# Fitting a minibinder to a Kribbella peptidase M48 domain

The surface this binder covers is mostly helical, a spread of aliphatic and aromatic side chains with charged residues around it and a short strand at one edge. It belongs to a peptidase M48 domain-containing protein from Kribbella jiaozuonensis. The 80-residue binder lays its strands and one helix across it.

Target sequence: MKEQHGRWIRGPGQNQIELAPALVADPVALIAIYAHEVGHELLLGSDRISLTRRPDHEPLTDLITVFYGLGIFTANAAYERRPRPNGRGKQPMARGYLREAALAEALAYYALLRGERRPDWDRHLDPPVRRGMRNQLAILHR

Starting binder: DEAILNQRVLRRGDAVVARGFIRMPREEAERLARELRRFLDPLAAFGLVAYRIELRDEPDGRATIDLELAPAGTDLDAFD

This is the structural model for those sequences.
Amino acid sequence: MKEQHGRWIRGPGQNQIELAPALVADPVALIAIYAHEVGHELLLGSDRISLTRRPDHEPLTDLITVFYGLGIFTANAAYERRPRPNGRGKQPMARGYLREAALAEALAYYALLRGERRPDWDRHLDPPVRRGMRNQLAILHR
Amino acid sequence: DEAILNQRVLRRGDAVVARGFIRMPREEAERLARELRRFLDPLAAFGLVAYRIELRDEPDGRATIDLELAPAGTDLDAFD
Repeated sequence: MKEQHGRWIRGPGQNQIELAPALVADPVALIAIYAHEVGHELLLGSDRISLTRRPDHEPLTDLITVFYGLGIFTANAAYERRPRPNGRGKQPMARGYLREAALAEALAYYALLRGERRPDWDRHLDPPVRRGMRNQLAILHR
Repeated sequence: DEAILNQRVLRRGDAVVARGFIRMPREEAERLARELRRFLDPLAAFGLVAYRIELRDEPDGRATIDLELAPAGTDLDAFD
């Protein structure tokens, strides 16, 4: 399940993943792993027949986490920011299944559904996603 | 250097909770639990998530983090 972050260890009625040491040191990524599994159960529980055959089920899983309140972790874990080789700024490294713009748009819809024009919680988003979400939310309130 | 995540998702009606434990050296577990709370407490206060973290000492110099994570409004005590 979490092949890029660890090794599967299977047991009766449970999932066991031997974590890569770097993942243990990254609480946002760890929470995003928990959120992703919540998303799987939410999605599979609503459509148990077809989801194992959908090539797009992982992006849908990440999307549903946004609408269940976990989107800050999904968005912040989706891209690892690394120093650029030239020493100026950071560049994103994709780690999730949705593009940054899609996550920003989903978060804006989530804020709209909560009736929030300027949600205080957006300060916990990484700046690129936060800017995108704010821009989308402004458009939606026009 | 070896951490084990045992995770399962529990369902009770429409409610869903990710529940698991993470076992590691005690000093690392204490630091990780503090950092998890640092990230989760503000979001729980905003009503975005429900979570519970408990830290248990083990006899062998390790500790176990019990972590539960769920959508907002979930009654975590109902899964006990």

All structures and outcomes here come from computed models of the interface, and no affinity has been measured. Each round edits the parent, the best design so far, and is compared with it.

## Round 1: positions 2 and 21

Changing glutamate 2 to alanine and phenylalanine 21 to leucine gives a predicted gain. The binder's Glu2 sits in a loop near target Glu18, so alanine plausibly relieves a repulsion, while Phe21 only grazes target Tyr34. Neither new residue makes a lasting contact, and their effects cannot be separated. Both carry forward.

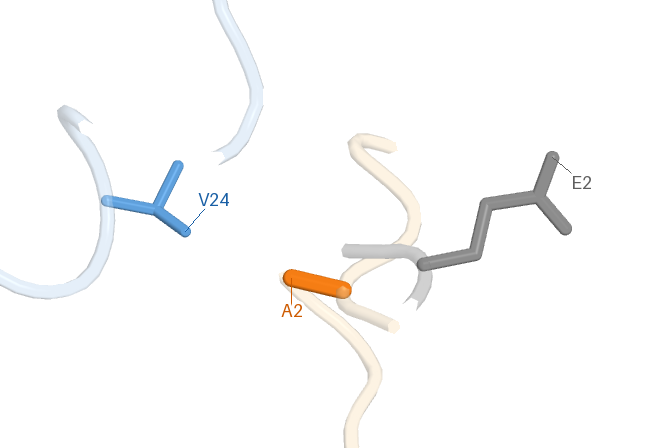
Glutamate 2 to alanine near target Val24, with the old binder laid onto the new pose, the old side chain gray, the new one orange and target residues blue. In every panel, a dashed line is a polar contact in that particular model; some don't hold up in repeat predictions, and the text doesn't count them.

## Round 2: position 46

Phenylalanine 46 to tyrosine leaves the ranking about level. Either ring at this helix position rests against target Asp120 and Trp121, with the backbone hydrogen-bonded to Arg114. Tyrosine adds a hydrogen bond to target Arg123 and contact with His124, without evident benefit. The parent stays.

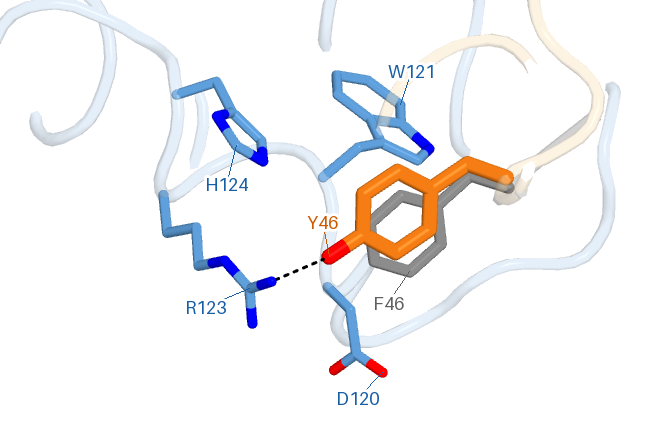
Phenylalanine 46 to tyrosine, with target Asp120, Trp121, Arg123 and His124.

## Round 3: position 11

With arginine 11 to glutamine, computed binding goes down. From the binder's second strand, arginine lies along target Glu41, forming a salt bridge and a hydrogen bond to its backbone. Glutamine, shorter and neutral, only brushes Glu41 and Ser46, which probably explains the loss. Arginine is kept.

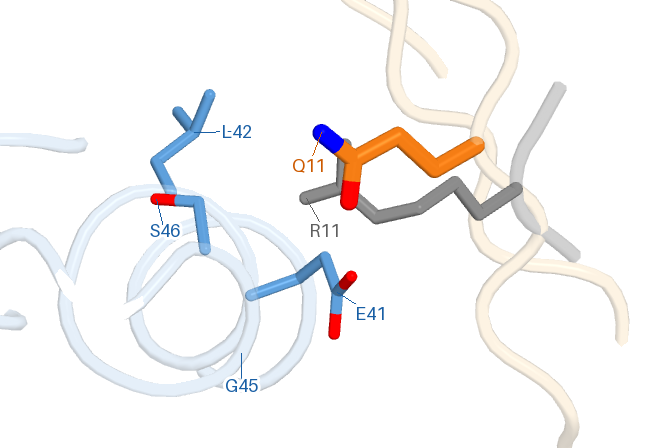
Arginine 11 to glutamine, with target Glu41, Leu42, Gly45 and Ser46.

## Round 4: position 69

Leucine 69 to lysine brings a large predicted loss. The leucine, on the binder's fifth strand, nestles against target Tyr34, Ala35 and Leu70. With lysine the binder cannot be placed reliably, presumably because burying a charge in this nonpolar patch is costly. The edit is dropped.

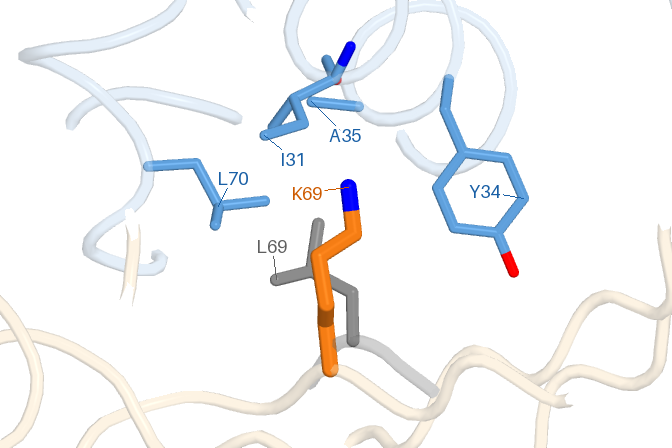
Leucine 69 to lysine, with target Ile31, Tyr34, Ala35 and Leu70.

## Round 5: positions 4 and 72

Isoleucine 4 to methionine with alanine 72 to glycine makes no real difference to the ranking. Methionine reaches target Leu19, where isoleucine has no settled contact, and glycine gives up a glancing touch on target Tyr68. Elsewhere, the binder's backbone gains hydrogen bonds to both tyrosines, Tyr34 and Tyr68 of the target, while its Val9 and Val16 lose packing, perhaps an even trade. Neither edit is kept.

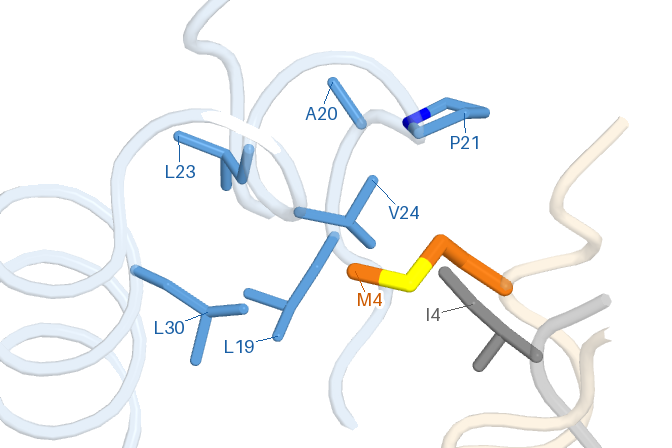
Isoleucine 4 to methionine, with target Leu19, Pro21, Val24 and Leu30.

## Round 6: positions 48 and 67

After leucine 48 to arginine and leucine 67 to arginine, the design ranks far lower. In the parent, Leu48 reaches from a loop to target Tyr110, Arg114 and Trp121, and Leu67 lies on target Tyr34. The variant has no dependable pose. Either new charge could disrupt this packing, and the parent stands.

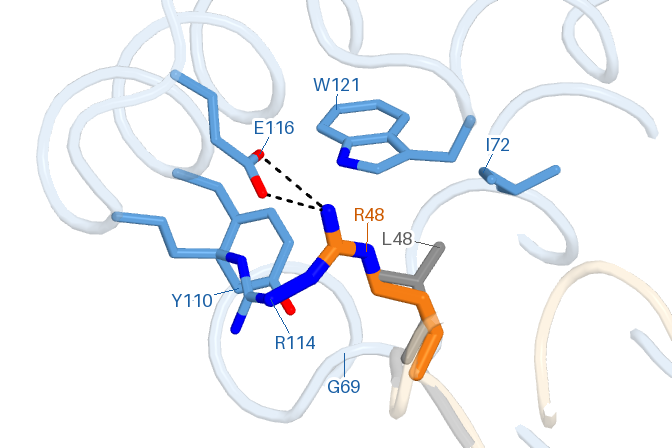
Leucine 48 to arginine, with target Tyr110, Arg114, Glu116 and Trp121.

## Round 7: positions 20 and 67

Glycine 20 to alanine plus leucine 67 to isoleucine makes predicted affinity much lower. Both strand positions face target Tyr34, the glycine only just reaching it. The variant's placement is uncertain. An added methyl group or a relocated branch may crowd the ring, though the contacts cannot say which. Both are discarded.

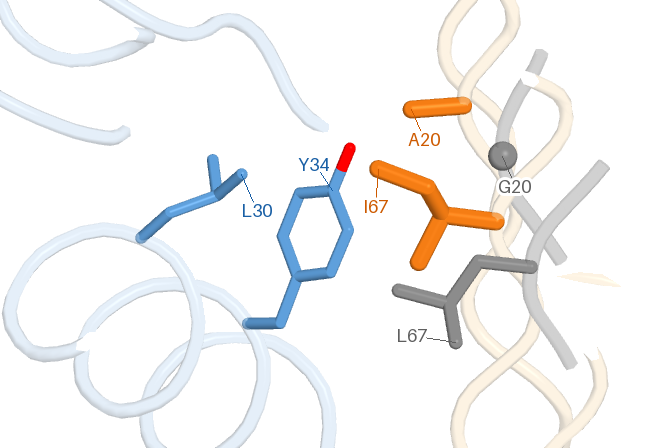
Leucine 67 to isoleucine and glycine 20 to alanine, with target Leu30 and Tyr34.

## Round 8: positions 16 and 35

Computed binding drops sharply with valine 16 to methionine and glutamate 35 to tryptophan. The binder's Val16 fits against target Val38, Glu41 and Leu42, and its helical Glu35 against target Pro27. No convincing complex emerges. Both replacements are larger, so either might obstruct the fit, and neither is retained.

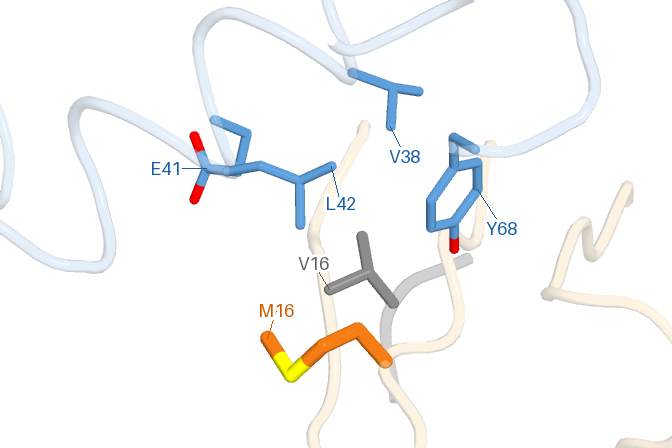
Valine 16 to methionine, with target Val38, Glu41, Leu42 and Tyr68.

## Round 9: positions 17 and 46

Valine 17 to isoleucine with phenylalanine 46 to tyrosine ranks higher. The tyrosine again hydrogen-bonds to target Arg123, while the isoleucine just grazes target Val38, which valine does not steadily reach. The binder's Gln7 also gains a backbone pairing with target Ile17, and its Ile4 meets target Pro21. Since tyrosine alone changes little in round 2, the gain seems to need the isoleucine, by itself or in combination. This becomes the parent.

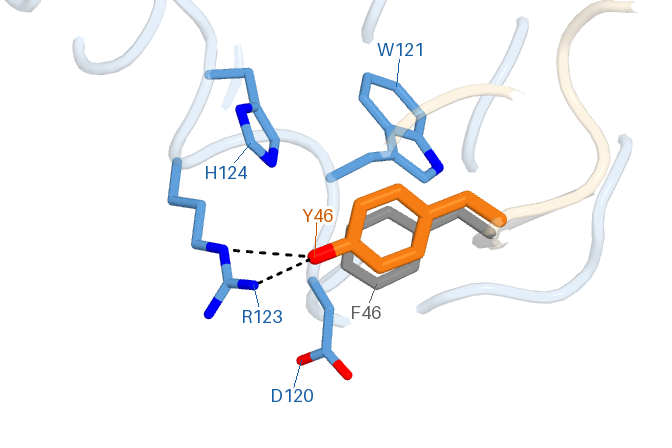
Phenylalanine 46 to tyrosine, with target Asp120, Trp121, Arg123 and His124.

## Round 10: position 16

Valine 16 to isoleucine is a predicted loss. Of the valine's target partners, Val38, Glu41 and Leu42, only Leu42 remains, and the binder's Val9 and Arg11 lose packing too. The site appears too snug for an extra carbon, consistent with round 8. Valine stays.

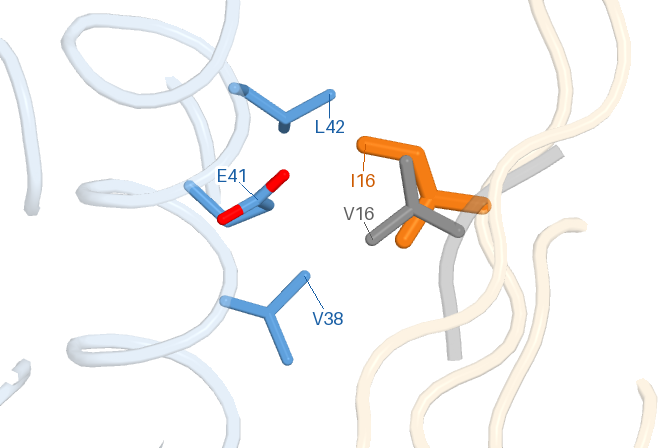
Valine 16 to isoleucine, with target Val38, Glu41 and Leu42.

## Round 11: position 7

Glutamine 7 to glycine leaves computed binding essentially unchanged. This loop residue loses its packing on target Ile17 and Leu19 and its hydrogen bond to Tyr34, but keeps its backbone pairing with Ile17. The binder's Leu5 picks up target Leu19 and Val24, which may compensate. The parent is unchanged.

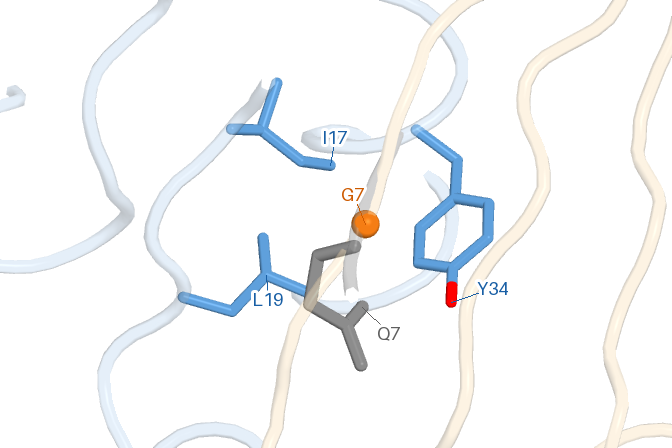
Glutamine 7 to glycine, with target Ile17, Leu19 and Tyr34.

## Round 12: position 39

Predicted affinity is higher with phenylalanine 39 to arginine. On the binder's helix, the ring touches target Val28, Ile31 and Phe73, whereas arginine lies against Pro27 and Val28 with no salt bridge. Elsewhere, the binder's Gly20 gains a backbone hydrogen bond to target Tyr34, and its Leu36 and Leu69 gain packing. Removing the rigid ring may let the binder seat better. Arginine carries forward.

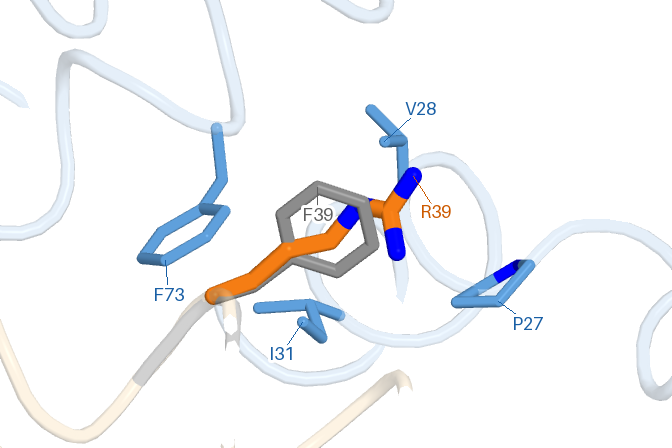
Phenylalanine 39 to arginine, with target Pro27, Val28, Ile31 and Phe73.

## Round 13: position 43

Leucine 43 to alanine sends computed binding up. A helical turn beyond position 39, leucine contacts target Ile72, Phe73 and His124, while alanine keeps only Phe73. Lost contacts do not explain a gain, though a small, helix-favoring residue may fit with less strain. This is the new parent.

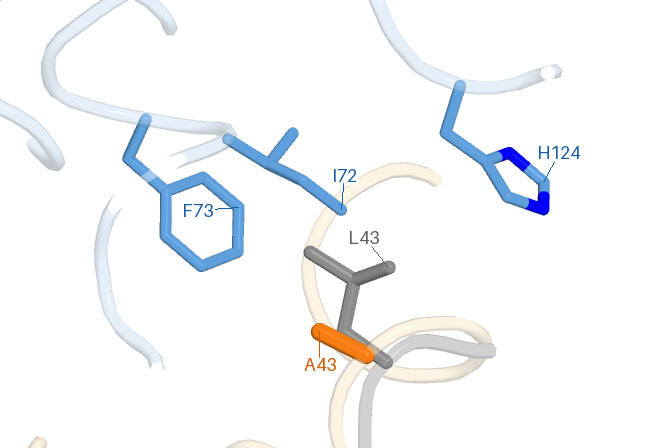
Leucine 43 to alanine, with target Ile72, Phe73 and His124.

## Round 14: positions 43 and 48

Alanine 43 to asparagine with leucine 48 to phenylalanine ranks lower. Asparagine still touches target Phe73, and phenylalanine adds target Ile72 and Arg114 to the leucine's partners, Gly69, Tyr110 and Trp121. A polar amide against Phe73 or crowding by the larger ring could outweigh the extra contact. Both edits are dropped.

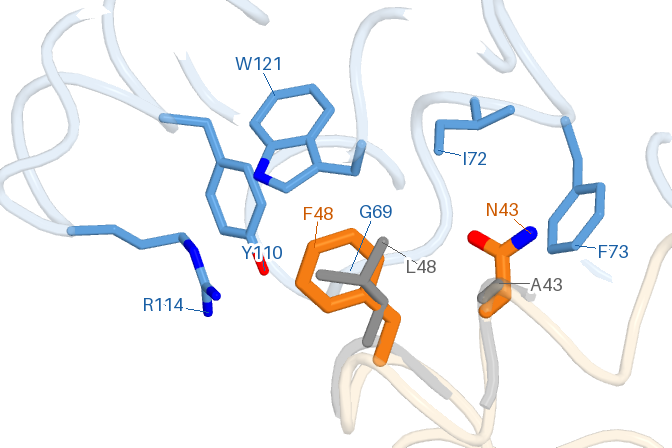
Leucine 48 to phenylalanine and alanine 43 to asparagine, with target Ile72, Phe73, Tyr110, Arg114 and Trp121.

## Round 15: positions 6 and 46

Asparagine 6 to methionine and tyrosine 46 to asparagine produce a large predicted loss. Methionine only skims target Ile17, from a loop position otherwise free of steady contact. Asparagine at 46 keeps target Arg114 and Trp121 but loses Asp120 and the hydrogen bond to Arg123. The missing ring is the likelier cause, though it is not tested alone. The parent stays.

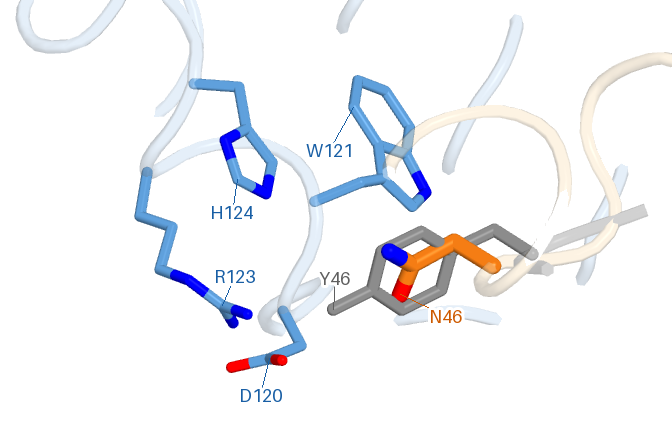
Tyrosine 46 to asparagine, with target Asp120, Trp121, Arg123 and His124.

## Round 16: position 9

For valine 9 to tryptophan, predicted affinity is lower. Valine pairs its backbone with target Asn15 and tucks against Ile17, Glu37 and Glu41. Tryptophan touches Asn15 and Glu41 but loses the pairing, and the binder's Ala2 and Ile4 lose contacts as well. The bulky ring probably pries this edge away, and valine is retained.

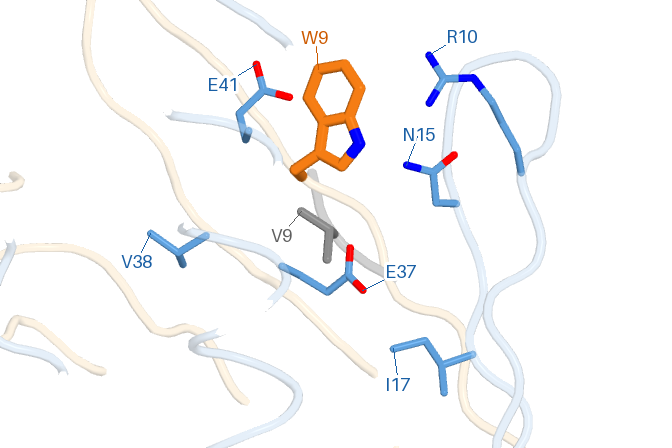
Valine 9 to tryptophan, with target Asn15, Ile17, Glu37 and Glu41.

## Round 17: positions 67 and 71

Leucine 67 to lysine together with proline 71 to lysine ranks far lower. In the parent these fifth-strand residues cover target Tyr34 and, through the proline, Val38 and Tyr68. The variant has no trustworthy pose. As in round 4, charge seems unwelcome on this face, though neither edit can be singled out. Neither is kept.

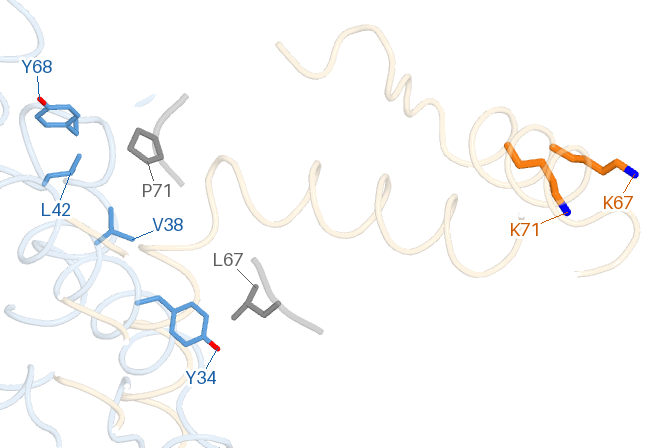
Proline 71 to lysine and leucine 67 to lysine, with the variant laid onto the earlier design's pose beside target Tyr34, Val38 and Tyr68.

## Round 18: positions 6 and 48

Computed binding falls steeply with asparagine 6 to serine and leucine 48 to arginine. Neither residue at position 6 holds onto the target. Arginine forms a salt bridge with target Asp120, but leaves Gly69 and Tyr110 and sits near the like-charged Arg114. That makes it the stronger suspect, as it also appears in round 6. The parent stands.

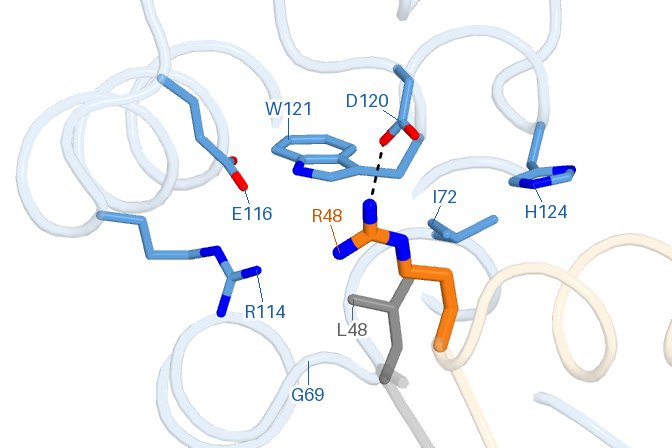
Leucine 48 to arginine, with target Gly69, Ile72, Arg114, Asp120 and Trp121.

## Round 19: position 39

Arginine 39 to glutamine ranks about the same. In these models both side chains lie against target Val28 and Ile31, suggesting that the gain in round 12 does not depend on positive charge. Arginine stays.

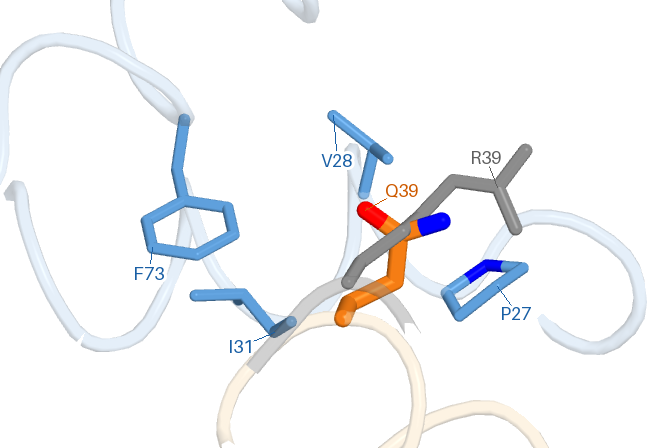
Arginine 39 to glutamine, with target Pro27, Val28, Ile31 and Phe73.

## What this target wants

The best design comes from round 13, carrying Ala2, Ile17, Leu21, Arg39, Ala43 and Tyr46. It ranks far higher than the start, and its interface is predicted with confidence.

Final binder: DAAILNQRVLRRGDAVIARGLIRMPREEAERLARELRRRLDPAAAYGLVAYRIELRDEPDGRATIDLELAPAGTDLDAFD

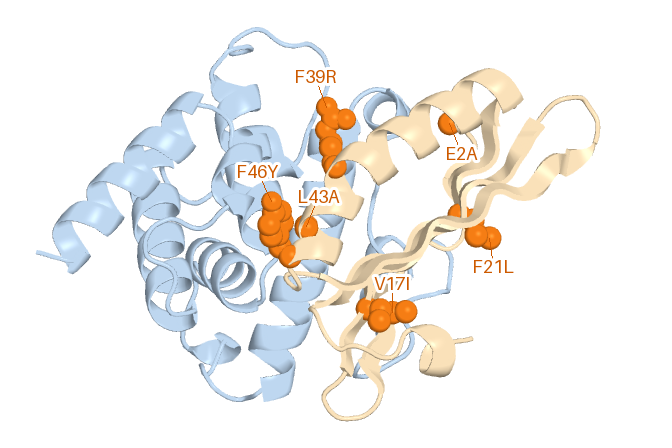
The final complex, with the target pale blue, the binder pale orange and the side chains that differ from the start as orange spheres.

The predictions favor a close-fitting, nonpolar strand face over target Tyr34, Val38 and Leu70, supplied by the binder's Val16, Leu67, Leu69 and Pro71, with Gly20 beside Tyr34. At the edge, they favor a compact Val9 that preserves backbone pairing, and Arg11 to meet target Glu41.

Along the binder's helix, the models prefer a flexible polar side chain at 39, alanine at 43 and an aromatic ring at 46, followed by leucine at 48 against target Tyr110 and Trp121. They disfavor extra bulk at 9 and 16, charge at 69 and probably charge at 48 and 67, although those last positions are only edited in pairs. An added contact or salt bridge is no guarantee of a predicted gain on this surface.